# Reading a nanobody interface, substitution by substitution

The surface this nanobody covers is a stretch of beta strands and adjoining loops on the LtfC/p132/Gp6 beta-sandwich domain-containing protein from Nocardia. It mixes serine, threonine and glutamine, which offer hydrogen bonds, with nonpolar side chains, an arginine and an aspartate.

Target sequence: MAIGRAPIREKLILTLEADFVHTIRLPTNRTFPSGTTIVLRFYPPGKTNTTQSIGQFSATVYPDRAEWKVESTQIDAIPDRAHYRIYVAYPEVPPLDHCWFVGDVSRQQ

Starting nanobody: QLQLVESGGGLVQAGGSMRLSCAASRNIGGLNMGWHRQAPGKQRELVAKIVDDEIHYADSVKGRFTISRDNTKNTVYLQMNSLKVEDTAVYYCAAHDFGEDRGYWGQGTQVTVSS

Backbone model:
Amino acid sequence: MAIGRAPIREKLILTLEADFVHTIRLPTNRTFPSGTTIVLRFYPPGKTNTTQSIGQFSATVYPDRAEWKVESTQIDAIPDRAHYRIYVAYPEVPPLDHCWFVGDVSRQQ
Amino acid sequence: QLQLVESGGGLVQAGGSMRLSCAASRNIGGLNMGWHRQAPGKQRELVAKIVDDEIHYADSVKGRFTISRDNTKNTVYLQMNSLKVEDTAVYYCAAHDFGEDRGYWGQGTQVTVSS
């Protein structure tokens, strides 16, 4: 039994010369608190250290969902097997952030 | 280690405008930056926040306040227009890096709106 809540581990698929379009949708009757910020952050391959980001993209946050629409020219720089995390920061003082997703980038050719 | 220094506060007439600045001691790219305020006897409340190009405002200031940032100067601004007496408070700059368990605060700058 673990203490705390572990993030969901998933591969993140990126395709060369394609935009990254993704939506995280909440269940019916759940909402993000106003002021919630959500970022997708990338880290170098082969490192376990998360202090040196190589890219970050913020979602547009609506009450029922979070959307990314990132043009290929920005996302193509992220290498195969980069690590990623998706952080959700609620608007409390100080902000509380939660890591909802972790994983590695899988580049599709 | 990040130091934040606010400036630009002072006394202003109701209906007037004021711009606050928050200078950071290092690069603010990727950080969750914001302004909070605390009126006497009240809890500190969020006024505005910005991360990358995503901006949020408290309902009480929408349409009157504008947050912006200049990453080349490591500075975040709060443009306050159509000021009201109820905007009187100490305004604090705040920063948070995702994945850290702490935030950073400036010393605060007093904004006083007189009728």
């Amino acid at each position: 039994m673990a203490i705390g809540r572990a993030p969901i581990r998933e591969k993140l698929i990126l395709t060369l010369e394609a935009d990254f379009v993704h939506t995280i949708r909440l269940p019916t009757n759940r909402t993000f608190p106003s002021g919630t910020t959500i970022v997708l952050r990338f880290y170098p391959p082969g490192k376990t250290n998360t202090t040196q980001s190589i890219g970050q993209f913020s979602a547009t946050v609506y009450p029922d969902r979070a959307e990314w629409k990132v043009e290929s020219t920005q996302i193509d720089a992220i290498p195969d097997r980069a690590h990623y995390r998706i952080y959700v920061a609620y608007p409390e003082v100080p902000p509380l952030d939660h890591c909802w997703f972790v994983g590695d980038v899988s580049r599709q050719q | 280690q990040l130091q934040l220094v606010e400036s630009g506060g002072g006394l202003v007439q109701a209906g007037g405008s004021m711009r606050l600045s928050c200078a950071a001691s290092r690069n603010i790219g990727g950080l969750n930056m914001g302004w909070h305020r605390q009126a006497p006897g009240k809890q500190r409340e969020l006024v505005a926040k910005i991360v990358d190009d995503e901006i949020h405002y408290a309902d009480s200031v929408k349409g009157r306040f504008t947050i912006s940032r200049d990453n080349t100067k490591n500075t975040v601004y709060l443009q306050m227009n159509s000021l009201k007496v109820e905007d009187t408070a100490v305004y604090y700059c705040a920063a948070h890096d995702f994945g850290e368990d702490r935030g950073y605060w400036g010393q605060g700058t007093q904004v006083t709106v007189s009728s």

The binder uses all three of its binding loops, or CDRs. CDR1 reaches target Thr37, Arg41 and Gln56. CDR2 lies along target Ser34 to Thr37 and Gln56 to Thr60, while CDR3 meets target Val39, Arg41, Tyr87, Ala89, Pro95 and Asp97. Numbering is sequential along each chain and follows no antibody scheme.

Every structure and every effect on binding described here comes from computation, not from experiment. Each step makes substitutions in the parent, the best design so far, and is compared with it.

## Step 1: Gly30Leu/His96Ile

The Gly30Leu/His96Ile variant is predicted to perform far worse than the parent. In the parent, the backbone of CDR1 Gly30 hydrogen-bonds to target Arg41 and Gln56. His96, in CDR3, rests against target Pro95 and Asp97 and hydrogen-bonds to the latter. The variant cannot be placed reliably on the target, so its contacts are unknown, and this step alone cannot apportion the loss.

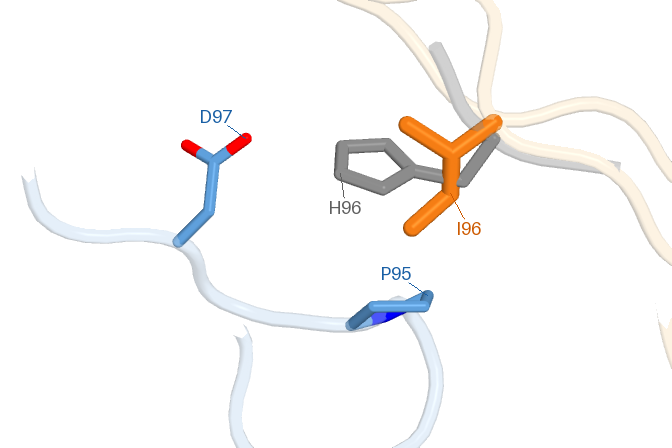
His96Ile is laid onto the parent's pose, with the old side chain gray, the new one orange, and target Pro95 and Asp97 blue. Dashes in these pictures mark polar contacts in a single prediction; the text goes by what most predictions agree on, which may be fewer bonds.

## Step 2: His96Ile/Asp101Glu

Under His96Ile/Asp101Glu, the interface is expected to become much weaker. Binder Asp101, in CDR3, has no steady target contact to lose, so suspicion falls on His96Ile, shared with step 1. Again no dependable binding geometry emerges.

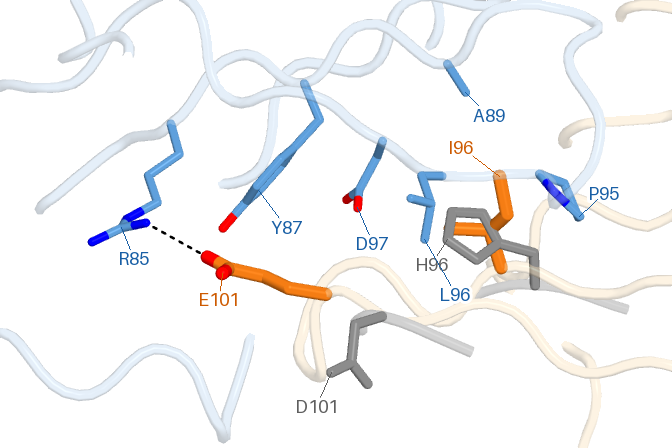
His96Ile/Asp101Glu is shown with target residues including Tyr87, Pro95 and Asp97.

## Step 3: His96Ile

Modeling suggests that, with His96Ile alone, the binder loses a great deal of affinity. Its placement is uncertain, but this substitution is evidently enough to do the damage. Isoleucine replaces a flat, polar ring with a branched hydrocarbon that cannot hydrogen-bond to target Asp97, so both shape and polarity may matter.

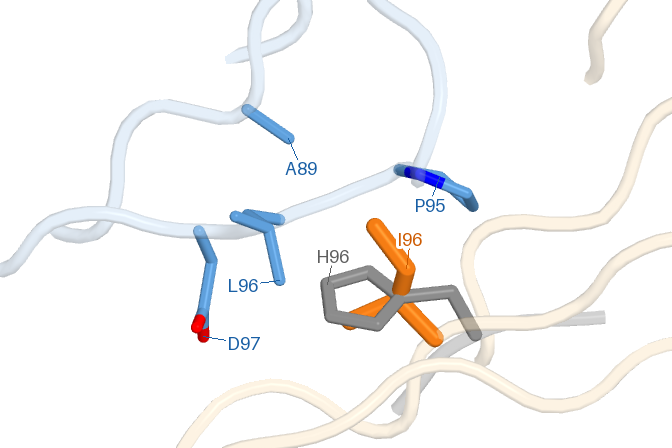
His96Ile is shown with target Ala89, Pro95, Leu96 and Asp97.

## Step 4: Glu54Lys/His96Ile

Built from the parent, the Glu54Lys/His96Ile variant is predicted to be the weaker binder. In the parent, CDR2 Glu54 touches target Ala59 and Thr60 and hydrogen-bonds to Thr60. The loss is milder than with His96Ile alone, hinting that lysine compensates somewhat, though there is no trustworthy structure to show how.

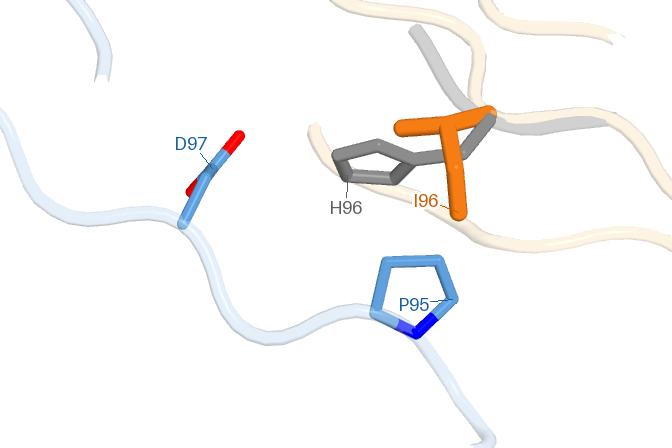
His96Ile is laid onto the parent's pose beside target Pro95 and Asp97.

## Step 5: Gly30Leu/Asn32Leu

The Gly30Leu/Asn32Leu variant is predicted to perform better than the parent. In CDR1, Leu30 keeps the backbone hydrogen bonds to target Arg41 and Gln56 and adds packing against Gln56. Binder position 32 trades a hydrogen bond to target Thr37 for contact with Pro95, whose nonpolar ring suits leucine.

Elsewhere, binder His36 gains contact with target Val93, binder Phe98 swaps its backbone bond to target Arg41 for packing, and binder His96 stops pressing on target Asp97 while keeping its hydrogen bond. Added packing plausibly explains the gain, but neither leucine can be credited alone. This variant becomes the parent.

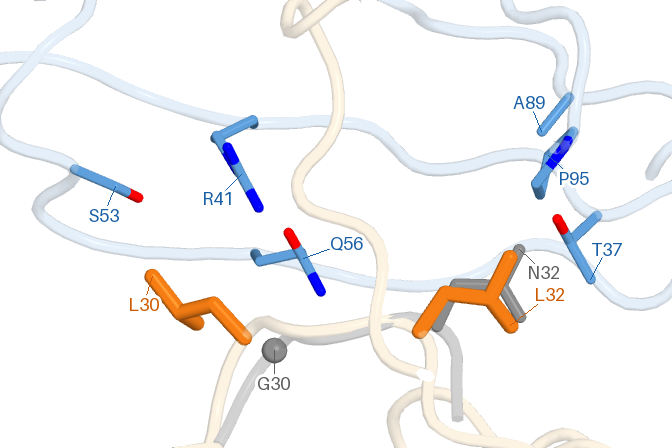
Gly30Leu/Asn32Leu is shown with target residues including Thr37, Arg41, Gln56 and Pro95.

## Step 6: Asp52Thr

Under Asp52Thr, the interface is expected to become weaker. Asp52, in CDR2, fits against target Gln56 and Ser58, hydrogen-bonding to both and to the Ser58 backbone. Threonine still bonds to both residues but loses the packing and the backbone bond. Binder Val51 gains a bond from its own backbone to target Ser58, apparently too little to replace the carboxylate's fit.

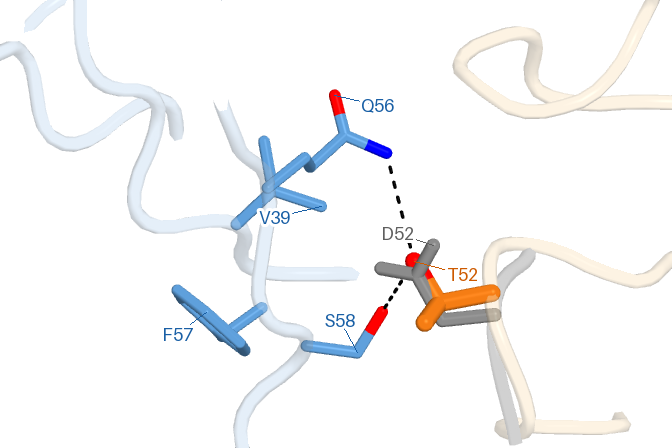
Asp52Thr is shown with target Val39, Gln56, Phe57 and Ser58.

## Step 7: Leu30Glu/His96Phe

Modeling suggests that, with Leu30Glu/His96Phe, the binder roughly retains its affinity. Binder Glu30 exchanges the backbone bond to target Arg41 for a salt bridge and adds a hydrogen bond to target Ser53. Binder Phe96 lies against target Pro95 and Asp97 without histidine's hydrogen bond.

Binder Lys49 gains a bond to target Thr37, but binder Asp97 loses its salt bridge to target Arg41. Target Asp97 loses its bond to the binder's Gly99 backbone and now has the like charge of binder Asp101 nearby. Gains and losses seem to cancel. A flat ring may suit position 96 better than isoleucine does, although Glu30 could be masking a cost. The parent stays.

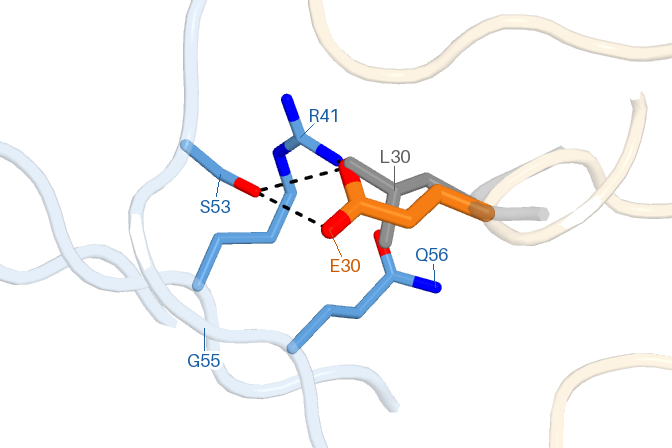
Leu30Glu is shown with target Arg41, Ser53, Gly55 and Gln56.

## Step 8: Leu30Trp/Asp52Ser

The Leu30Trp/Asp52Ser variant is computed to be a much weaker binder than its parent. Binder Trp30 covers target Gly55 and Gln56 and bonds to Ser53, but gives up the backbone bond to Gln56. Binder Ser52 keeps only a hydrogen bond to target Gln56, and binder Glu54 loses its bond to target Thr60. Given step 6, removing Asp52 probably contributes, though the bulky tryptophan may too.

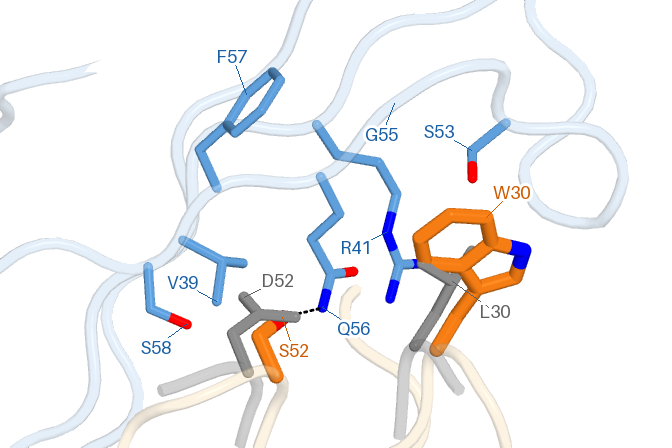
Leu30Trp/Asp52Ser is shown with target residues including Arg41, Ser53, Gly55, Gln56 and Ser58.

## Step 9: Gly99Tyr

The Gly99Tyr variant is predicted to perform far worse than the parent. Gly99, in CDR3, hydrogen-bonds through its backbone to target Asp97. Glycine needs little room and allows unusual backbone angles, so tyrosine may crowd or reshape the loop. The modelled complex is too uncertain to say which.

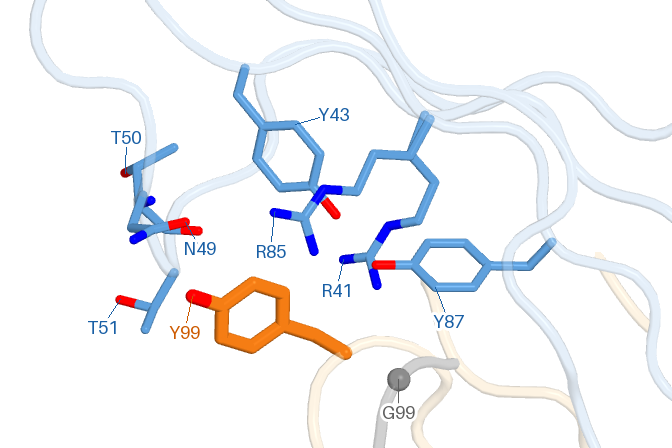
Gly99Tyr is shown with target residues including Arg41, Tyr43, Arg85 and Tyr87.

## Step 10: Val51His

Under Val51His, the interface is expected to become much weaker. Val51, in CDR2, sits against target Thr37, whose methyl group suits a small nonpolar neighbor. Histidine is larger and more polar and may fit poorly, though its contacts cannot be assigned with confidence.

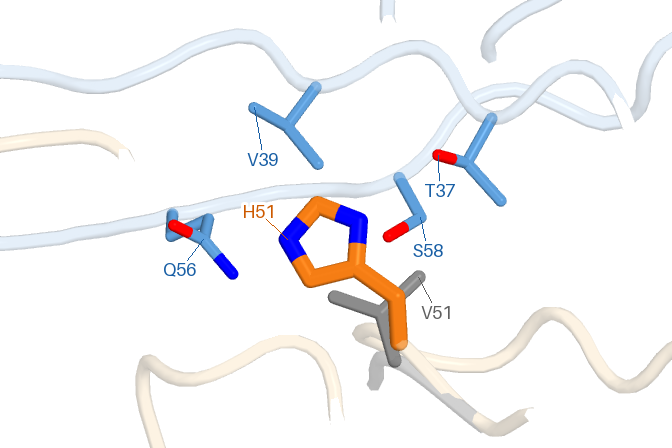
Val51His is laid onto the parent's pose near target Thr37, Val39, Gln56 and Ser58.

## Step 11: Val51Lys

Modeling suggests that, with Val51Lys, the binder's affinity falls sharply. No reliable arrangement on the target is found. A long, charged side chain replaces the compact valine beside target Thr37, and partly burying that charge could be costly.

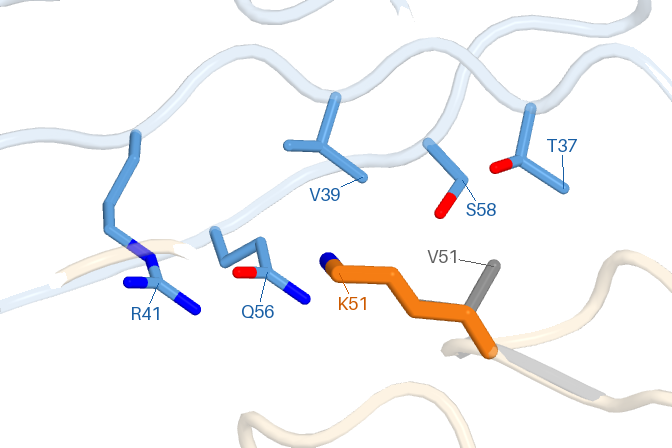
Val51Lys is laid onto the parent's pose near target Thr37, Val39, Arg41, Gln56 and Ser58.

## Step 12: Lys49Arg/Val51Asn

Built from the parent, the Lys49Arg/Val51Asn variant is predicted to be by far the weaker binder. In the parent, CDR2 Lys49 touches target Gly35 and hydrogen-bonds to its backbone. Arginine keeps the charge but has a broader tip, while asparagine makes binder position 51 polar. The variant's placement is unclear, and the two effects cannot be separated here.

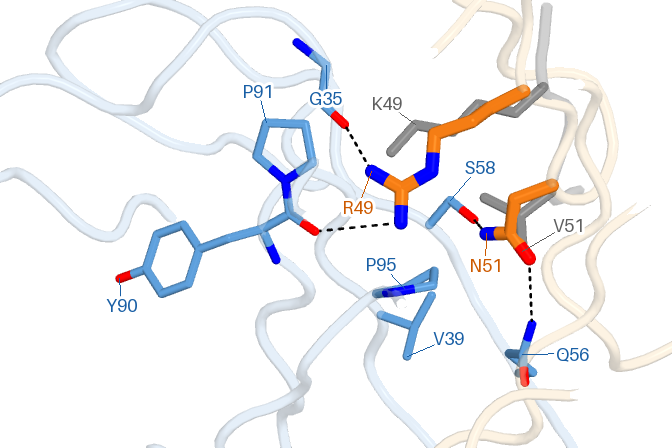
Lys49Arg/Val51Asn is shown with target residues including Gly35, Val39, Gln56 and Ser58.

## Step 13: Val51Asn

Alone, Val51Asn is predicted to perform far worse than the parent, again without a dependable structure. It is enough to account for step 12, leaving the effect of Lys49Arg unknown. Asparagine is close to valine in size, so bulk is unlikely to be the whole story. Histidine, lysine and asparagine all bring polarity where target Thr37 appears to favor a nonpolar partner.

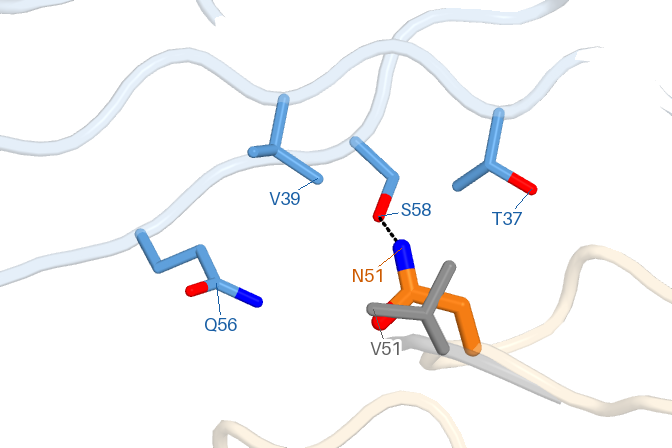
Val51Asn is shown with target Thr37, Val39, Gln56 and Ser58.

## Step 14: Asp101Glu

Under Asp101Glu, the interface is expected to become stronger. Neither acid at this CDR3 position contacts the target steadily, so direct contacts do not explain the gain. However, target Thr37 gains a hydrogen bond from binder Lys49 and packing from binder Phe98, suggesting an indirect adjustment. In step 2, His96Ile presumably hides any such benefit. Glu101 is carried forward in the new parent.

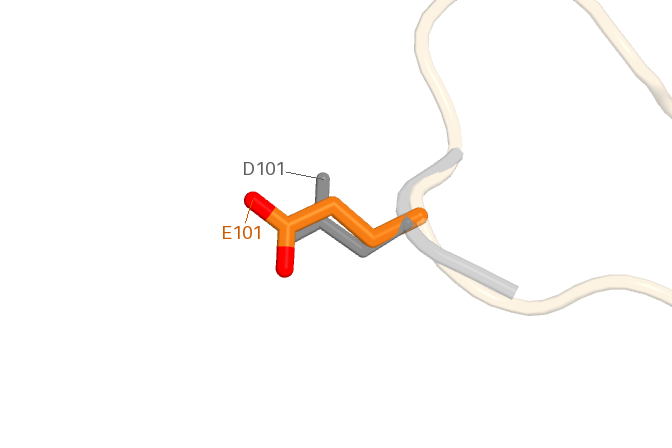
Asp101Glu is shown with no target residue near enough to draw.

## Step 15: Glu100Leu

Modeling suggests that, with Glu100Leu, the binder loses affinity. Either side chain at this CDR3 position only grazes target Asp97. The losses lie elsewhere: binder Leu32 leaves target Pro95, and binder Lys49 loses its bond to target Thr37. A hydrophobic residue here may shift how the binder sits.

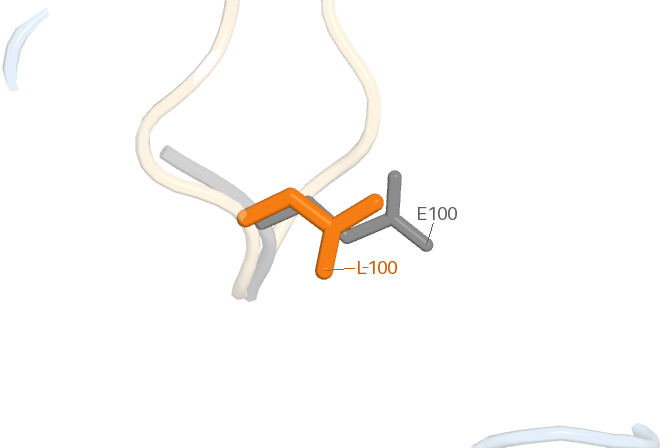
Glu100Leu is shown with no target residue close enough to appear.

## Step 16: Leu30Gln/Glu54Lys

Built from the parent, the Leu30Gln/Glu54Lys variant is predicted to be the stronger binder. Binder Gln30 preserves leucine's backbone bonds and its packing against target Gln56, and adds a hydrogen bond to target Ser53. Binder Lys54 gives up glutamate's hydrogen bond to target Thr60 but lies along Ser58, Ala59 and Thr60, as its long hydrocarbon stem allows. Step 4 also hints at a benefit from lysine, yet neither substitution is tested alone. Both are kept.

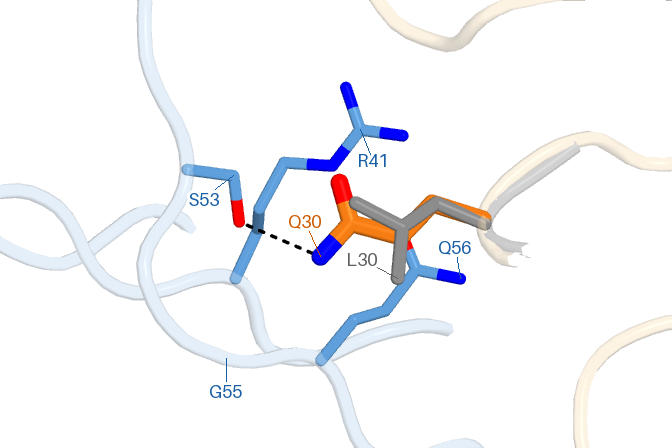
Leu30Gln is shown with target Arg41, Ser53, Gly55 and Gln56.

## The resulting design

The best design overall is Gly30Gln/Asn32Leu/Glu54Lys/Asp101Glu relative to the start. It is predicted to bind far better than the starting nanobody, and its interface is modelled with confidence.

Final sequence: QLQLVESGGGLVQAGGSMRLSCAASRNIGQLLMGWHRQAPGKQRELVAKIVDDKIHYADSVKGRFTISRDNTKNTVYLQMNSLKVEDTAVYYCAAHDFGEERGYWGQGTQVTVSS

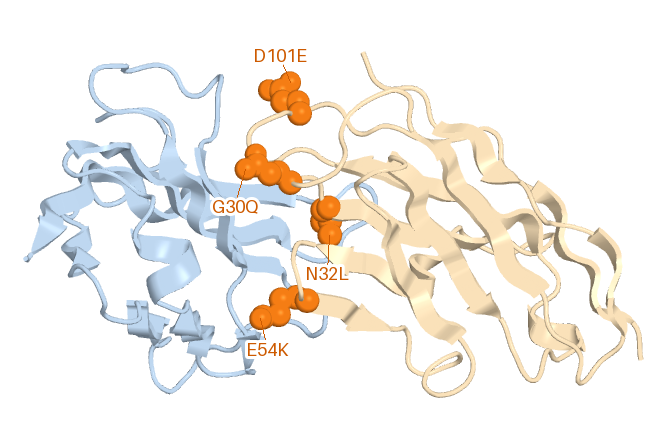
The whole final complex shows the target in pale blue and the binder in pale orange, with the side chains of Gly30Gln/Asn32Leu/Glu54Lys/Asp101Glu as orange spheres.

## What this target wants from a binder

The clearest lessons come from single substitutions. The predictions favor a compact nonpolar residue at binder position 51 against target Thr37, aspartate at 52 against target Gln56 and Ser58, and glycine at 99 beside target Asp97. At binder position 96 they favor histidine, or possibly another flat ring, against target Pro95 and Asp97. Binder Asp97 and Phe98, never varied, supply a salt bridge to target Arg41 and broad packing across the strands.

With less certainty, because the changes come in pairs, the predictions favor binder Gln30 reaching target Ser53 while keeping its backbone bonds, binder Leu32 on target Pro95, and binder Lys54 along target Ser58 to Thr60. They also favor glutamate at binder positions 100 and 101, despite little direct contact. The binder changes they advise against are polar or charged residues at 51, threonine and probably serine at 52, isoleucine at 96, a bulky ring at 99 and leucine at 100.